Engineer: The target is a methylated-DNA--protein-cysteine methyltransferase from Pseudomonadota: MHFHDTLETPLGQILLAATAQGLSSVVFTERVPDGRPNTITDRAKRQLRAYFDGDVRDFSVPLDVAGTAFQKQVWRALATIEYGRTCAYRDIAEQIGNPKAVRAVGLANGKNPVAIIVPCHRVIGADGSLTGYASGVDRKAWLLKHEQAQ

The starting design is a 93-residue minibinder: SPPLSYRVTAKDLRRLYRKLARLAPDPSSMKRFLSKLSPRQQAVVEAIFVKFETSEGAAGADDDAVFEFSGFSEADFDLDSFGIDEDDDDDLR

Predicted complex (target, then binder):
């Protein structure tokens, strides 16, 4: 059983998808389908709207994401990066106990199904580069600037 | 349904990894490289990177040591079929 809704943001439309158990996807989209919301998409939409307004730094909506065990391990580690902070791909690799797995972490980071709430935009290259963000470099730069200005 | 599984030697895993790492030497190269691939092909690339990079002895294992990839078939690992042409547009000069 799948639910969805959309949210207009300064970065464009976001499509939210959820199961009865949790939020499964947050992606930028050009499409605005008719909504079929539930309480989880309602919570995520409110929290994301508040995030863009500068009123919320943390998210509390439950997640129900599909992925490999390695991907989920990476995405959980991403969630520990504080609002307004960044870290390198190698820091995530070390945190998950696989310090050599930097490319694999980069891949998992780019496959993040829940943009913003799982903060893949907070991981940057060791040289400060913004490449590797699933939703594009311009959106990553905007999100980092947004978090730093608040 | 029967589980798919494909087994490779350490020698073959190192060969696959080196080929992919040359085409995608860092996260920025990886995005451009992956954008040319199907979702299934992307899953194969990720599986190879994860297996090699998290397996403590993969780089130094005996050539005949075996690594298993659950959920994939031998055909999935035919990197030449990915259309990531080694035709020298690139250069290795």
């Amino acid at each position: 059983m799948h639910f969805h809704d959309t949210l207009e943001t300064p970065l464009g439309q976001i499509l939210l998808a959820a199961t009865a158990q949790g939020l499964s996807s947050v992606v930028f989209t050009e499409r605005v389908p008719d909504g079929r919301p539930n309480t989880i998409t309602d919570r995520a939409k409110r929290q994301l709207r508040a995030y863009f307004d500068g009123d919320v730094r943390d998210f509390s909506v439950p997640l129900d994401v599909a992925g490999t065990a390695f991907q989920k391990q990476v995405w959980r580690a991403l969630a520990t990066i504080e609002y307004g902070r960044t870290c390198a791909y190698r820091d995530i690799a070390e945190q998950i106990g696989n310090p050599k797995a930097v490319r694999a972490v980069g891949l998992a980071n780019g496959k993040n199904p829940v943009a913003i709430i799982v903060p893949c935009h907070r991981v940057i290259g060791a040289d400060g580069s913004l490449t590797g963000y699933a939703s594009g470099v311009d959106r990553k730069a905007w999100l980092l600037k947004h978090e730093q200005a608040q | 349904s029967p589980p798919l599984s494909y087994r490779v030697t350490a020698k073959d895993l190192r060969r696959l990894y080196r080929k992919l790492a040359r085409l995608a030497p860092d996260p920025s190269s990886m995005k451009r490289f992956l954008s040319k691939l199907s979702p299934r092909q992307q899953a194969v690339v990720e599986a190879i990177f994860v297996k090699f990079e998290t397996s403590e002895g993969a780089a130094g294992a005996d050539d005949d040591a075996v690594f298993e990839f659950s959920g994939f078939s031998e055909a999935d690992f035919d990197l030449d079929s990915f259309g990531i042409d080694e035709d020298d547009d690139d250069d290795l000069r």

What does the site look like?

Analyst: The target offers helical residues, including F70, Q71, Y89, R103, L107 and K111, and loops around A101 and T131. The binder's third helix lies against F70, Q71 and R103 through K111, its second touches Y89, T131, R103 and L107, and its first helix and following loop meet R103. All structures and changes in binding here are computed, not measured.

Engineer: Call the best design so far the template. Does the binder mutation P25E improve on it?

Analyst: No, predicted binding declines sharply, leaving no reliable pose. The binder's P25 hydrogen-bonds to target R103 through its backbone. Glutamate keeps that backbone, so the loss may reflect proline's role in shaping the loop.

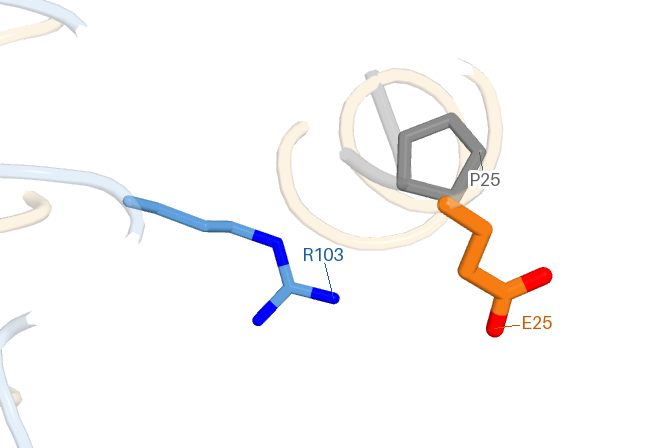
P25E overlaid on the template's pose near R103, with the old side chain gray, the new one orange and target residues blue. Throughout, dashed lines are the polar contacts of just the one model drawn; only those that persist from model to model count as bonds in the text.

Engineer: Would K31R+V50L+E53R disrupt binding?

Analyst: Yes, severely: the model cannot place this candidate confidently. The binder's K31 only grazes the target, V50 rests on target F70, and E53 forms a salt bridge with target R103. Putting a positive charge beside R103 is a plausible culprit, though it isn't isolated.

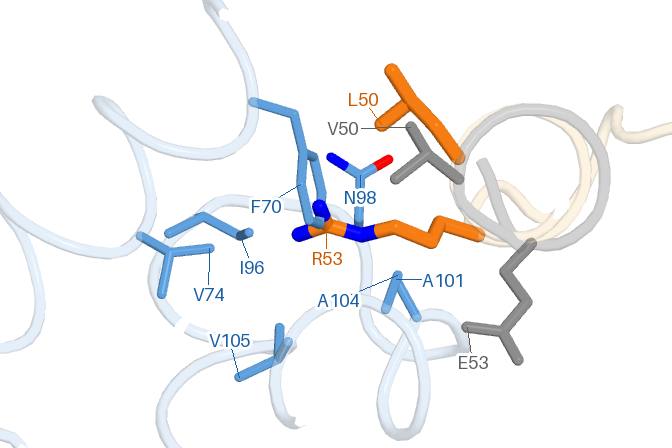
E53R and V50L overlaid on the template's pose, near target F70, N98, A101 and A104.

Engineer: Is binding better after Q42R+F49L+V50F?

Analyst: It's predicted to be far worse, with no dependable pose. The binder's Q42 hydrogen-bonds to target K111, and F49 covers target R103, A104 and L107. Arginine might repel K111, leucine offers less surface, and phenylalanine might crowd F70; their effects can't be separated.

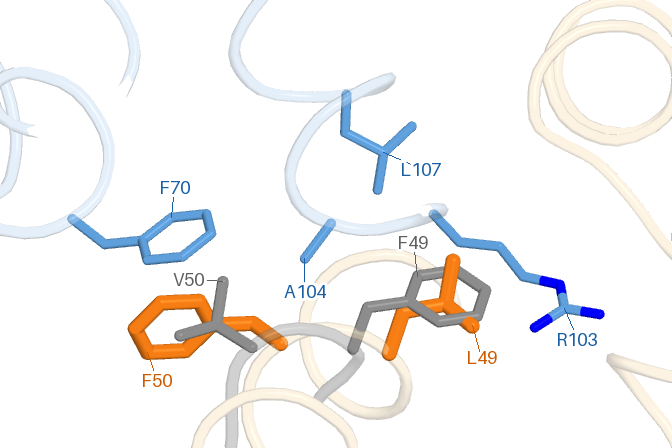
F49L and V50F near target F70, R103, A104 and L107.

Engineer: What consequence does P25W have?

Analyst: Modelled binding becomes much weaker, and the pose uncertain. Both an acid and an aromatic now fail here, suggesting that proline's constraint on the loop beside R103 matters.

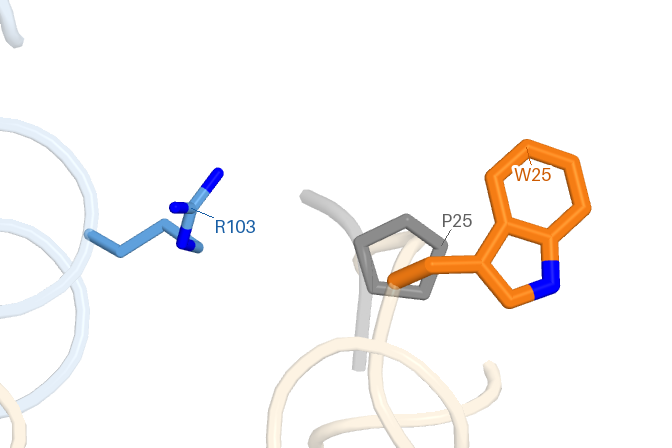
P25W beside target R103.

Engineer: Is E46S harmful or helpful?

Analyst: Harmful, by prediction. The binder's E46 hydrogen-bonds to target Q71 and lies against Q71 and L107. Serine merely brushes L107 and is probably too short to reach Q71.

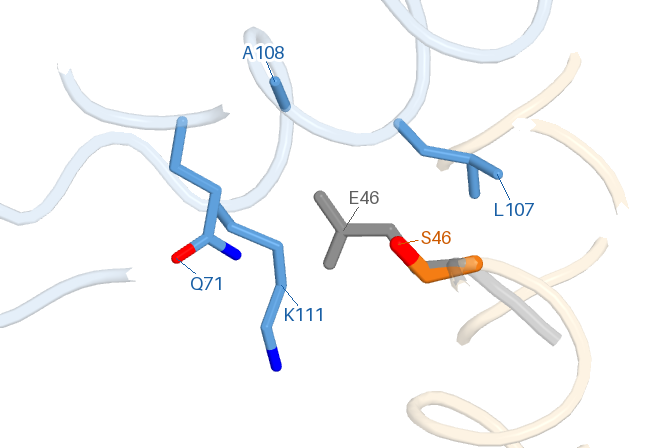
E46S near target Q71, L107, A108 and K111.

Engineer: Assess whether E46V damages binding.

Analyst: It does; computed binding suffers badly, and no pose is trustworthy. Valine could suit L107, but its side chain cannot hydrogen-bond to Q71, and its branching is less favorable in a helix.

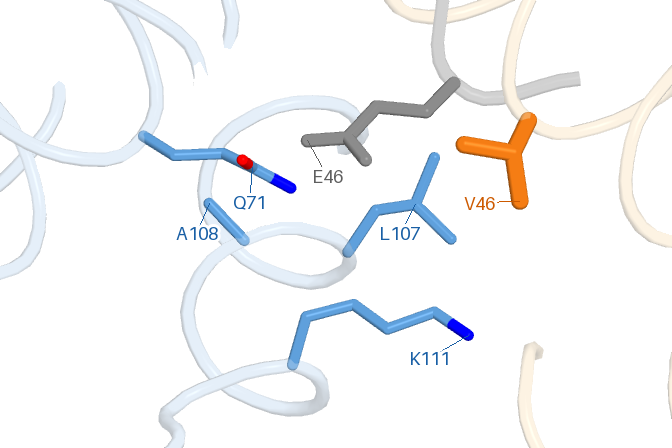
E46V near target Q71, L107, A108 and K111.

Engineer: Does E53Y improve on the template?

Analyst: No, expected binding falls steeply, with no settled pose. Besides its salt bridge, the binder's E53 accepts hydrogen bonds from the backbone of target R103 and A104. A bulky, neutral ring presumably cannot substitute for that carboxylate.

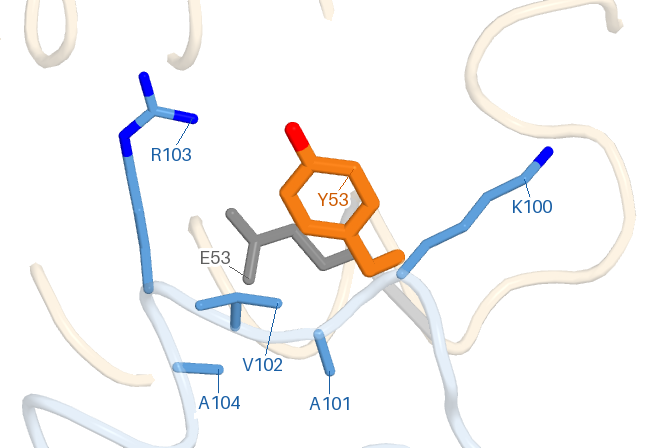
E53Y overlaid on the template's pose, near target K100 through A104.

Engineer: Would E53P disrupt binding?

Analyst: Yes, drastically in the prediction, and the placement becomes unreliable. Proline also removes the carboxylate, and may distort the third helix as well.

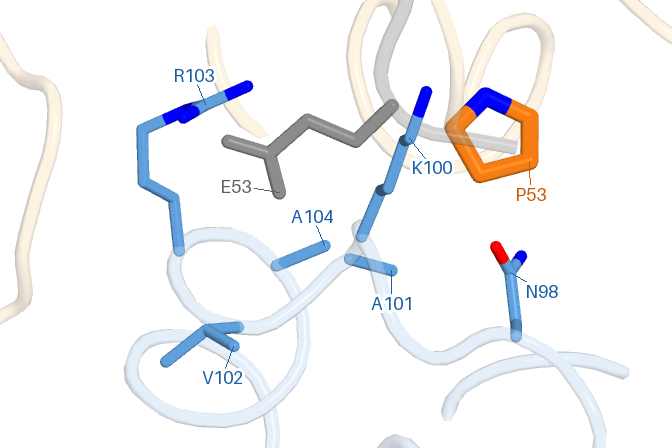
E53P near target N98 and K100 through A104.

Engineer: Is binding better after S28T+E46N+V50I?

Analyst: No, it's modelled as much worse, without a credible pose. The mutations alter the binder's contacts with target T131, Q71 and F70, respectively. Shortening position 46 is suspect given the earlier candidates, but the others may contribute.

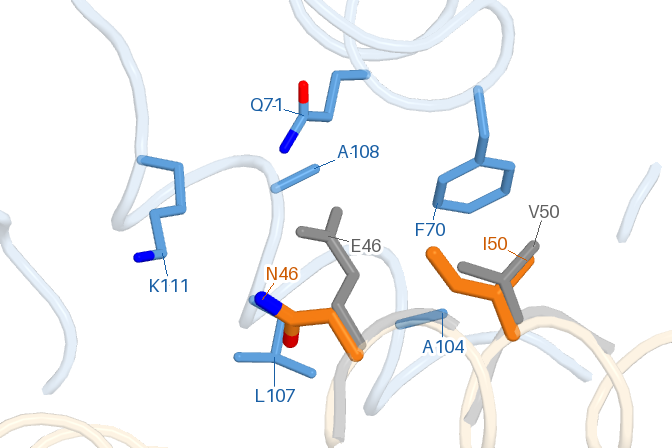
E46N and V50I overlaid on the template's pose, near target F70, Q71, L107 and K111.

Engineer: What does E46D do to binding?

Analyst: Predicted binding becomes far weaker, and the pose is in doubt. Aspartate keeps the charge but is one carbon shorter, so reach toward Q71 and L107 seems important. The contacts don't explain why serine costs less.

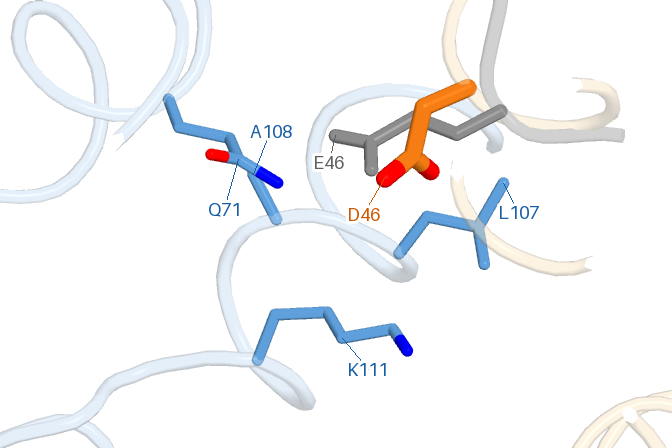
E46D overlaid on the template's pose, near target Q71, L107 and K111.

Engineer: Is A61D harmful or helpful?

Analyst: Neither; it's computed to be roughly neutral. This binder loop position makes no lasting target contact with either side chain, so the added charge probably has little to act on.

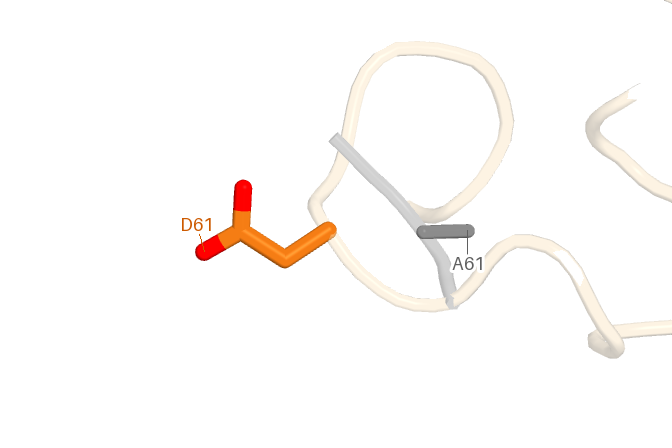
A61D, with the old binder overlaid on the new pose and no target residue close enough to draw.

Engineer: Assess whether P27M+E46I+V50M damages binding.

Analyst: It does, heavily, in the model, which finds no convincing pose. The binder's P27 sits against target Y89, and V50 against F70. Isoleucine at 46 cannot supply the hydrogen bond to Q71, which could suffice, but the methionines aren't tested separately.

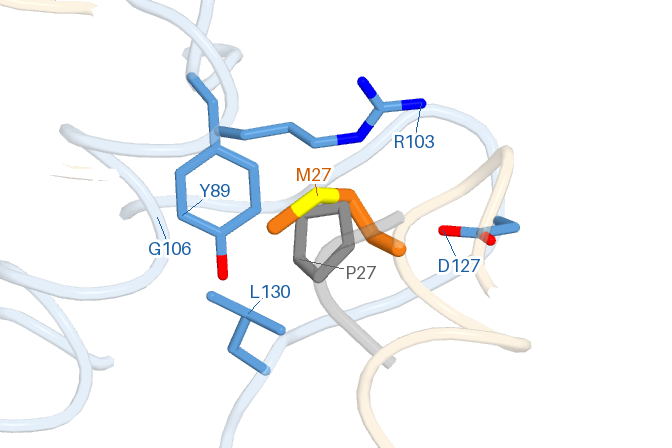
P27M near target Y89, R103, G106 and L130.

Engineer: Does A21D+P27H+V45T improve on the template?

Analyst: No, predicted binding is on a par. The binder's D21 gains a salt bridge with target R103, H27 touches T131 instead of Y89, and T45 gives up valine's faint contact with L107. Meanwhile the binder's Y17, P25 and M30 lose their interactions with R103. Gains and losses may cancel, and the template stays.

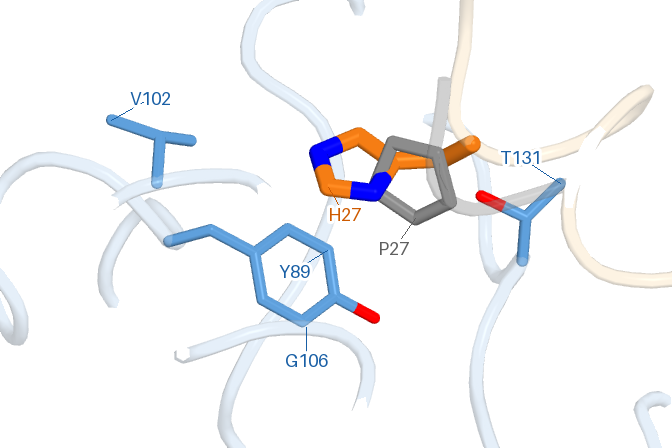
P27H near target Y89, V102, G106 and T131.

Engineer: Would S28D disrupt binding?

Analyst: No, it's predicted to enhance binding, and this becomes the template. Like serine, D28 rests against target T131. The binder's P27 shifts from Y89 to T131, while Y17 and M30 let go of R103. The second helix may sit differently, but these contacts don't clearly explain the gain.

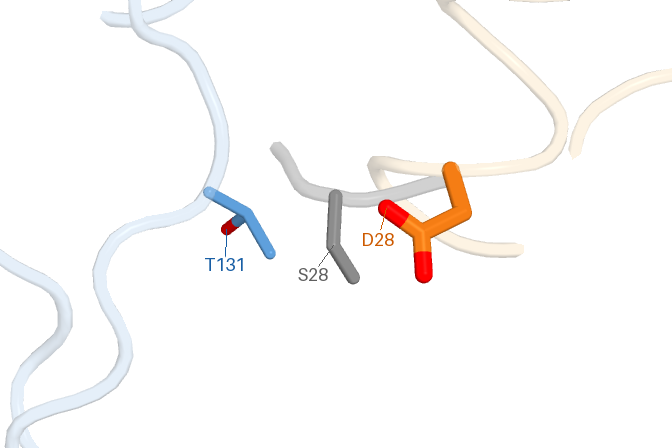
S28D beside target T131.

Engineer: Is binding better after A24L+M30Q+F49M?

Analyst: Better, yes, by prediction, and all three mutations join S28D in the template. The binder's Q30 keeps methionine's contact with target L107, adds G106, and hydrogen-bonds to the L107 backbone. L24 retains the backbone hydrogen bond to R103, and M49 still covers R103 and L107. Elsewhere, the binder's A21 meets R103 and P27 regains Y89, while V50 loses a contact with A104. Glutamine's amide is an attractive explanation, but no mutation can take sole credit.

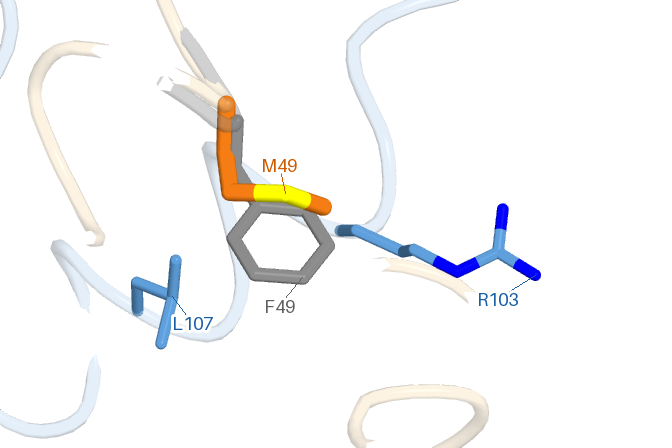
F49M beside target R103 and L107.

Engineer: What consequence does D28S+K31I+E56D have?

Analyst: Essentially none; modelled binding is unchanged, so the template stays. In it, the binder's D28 and K31 hydrogen-bond to the backbone of target G132 and Y133, respectively. In the candidate, S28 makes a backbone-to-backbone hydrogen bond with T131, and I31 leans on G132 and Y133. Position 56 stays out of steady contact. This target loop seems to accept more than one arrangement.

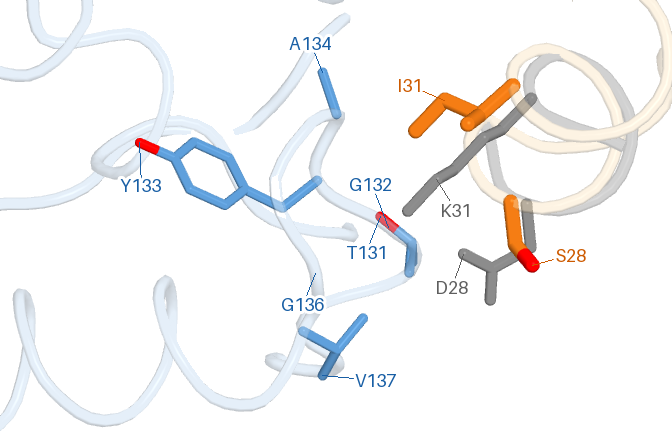
D28S and K31I near target T131, G132, Y133 and G136.

Engineer: Is E46S+V50T+E53P harmful or helpful?

Analyst: Very harmful in the prediction, with no secure pose. It removes the glutamates that engage target Q71 and the R103 and A104 backbone, and puts a polar group by F70. E46S and E53P each hurt the starting design alone, so they probably contribute here.

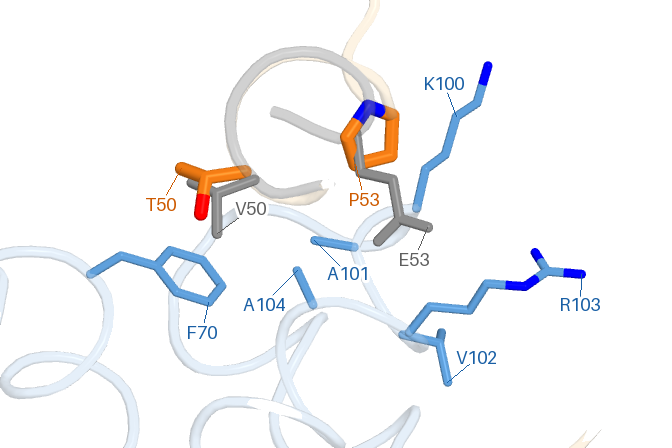
E53P and V50T overlaid on the template's pose, near target F70, A101, R103 and A104.

Engineer: Assess whether L34G+E46S+T54A damages binding.

Analyst: It does; expected binding drops greatly, and the pose is unresolved. The binder's L34 contacts target L107, and T54 contacts F70 and N98. Trimming both alongside E46 likely strips away too much interface, and glycine may loosen the second helix.

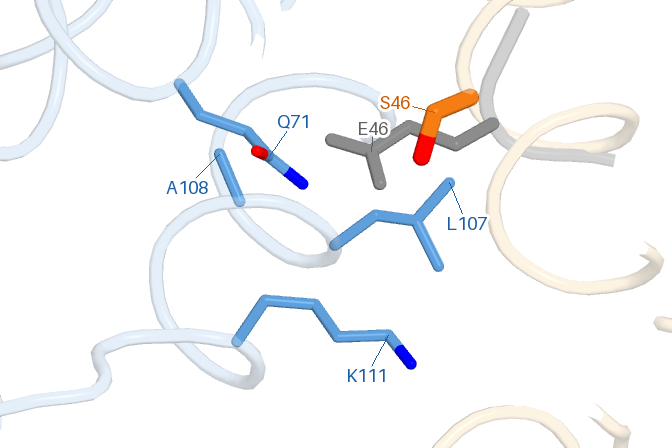
E46S overlaid on the template's pose, near target Q71, L107 and K111.

Engineer: Which design comes out best overall?

Analyst: The one carrying A24L+S28D+M30Q+F49M, which is predicted to bind far better than the start, with a confidently modelled interface: SPPLSYRVTAKDLRRLYRKLARLLPDPDSQKRFLSKLSPRQQAVVEAIMVKFETSEGAAGADDDAVFEFSGFSEADFDLDSFGIDEDDDDDLR

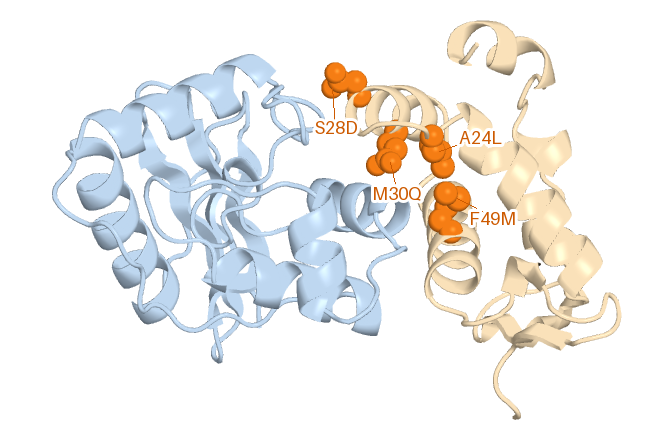
The final complex, with the target pale blue, the binder pale orange and side chains that differ from the start as orange spheres.

Engineer: So what does this target want from a binder?

Analyst: The predictions favor two glutamates on the binder's third helix: E46 reaching target Q71 and L107, and E53 meeting the backbone of R103 and A104. They also favor proline at binder position 25, probably for loop shape.

Around target L107, the best design uses nonpolar L34 and M49, plus Q30 to hydrogen-bond to the backbone. The binder's V50 and T54 rest on F70, and Q42 pairs with K111. These positions change only in combinations, so their individual needs are less certain. Near the target's T131 loop, aspartate at binder position 28 is favored, although serine does about as well when accompanied by K31I and E56D.

The predictions argue against shortening E46 or making it nonpolar, replacing E53 with an aromatic or proline, and giving up P25. Extra negative charge away from the interface, as at position 61, brings no computed benefit.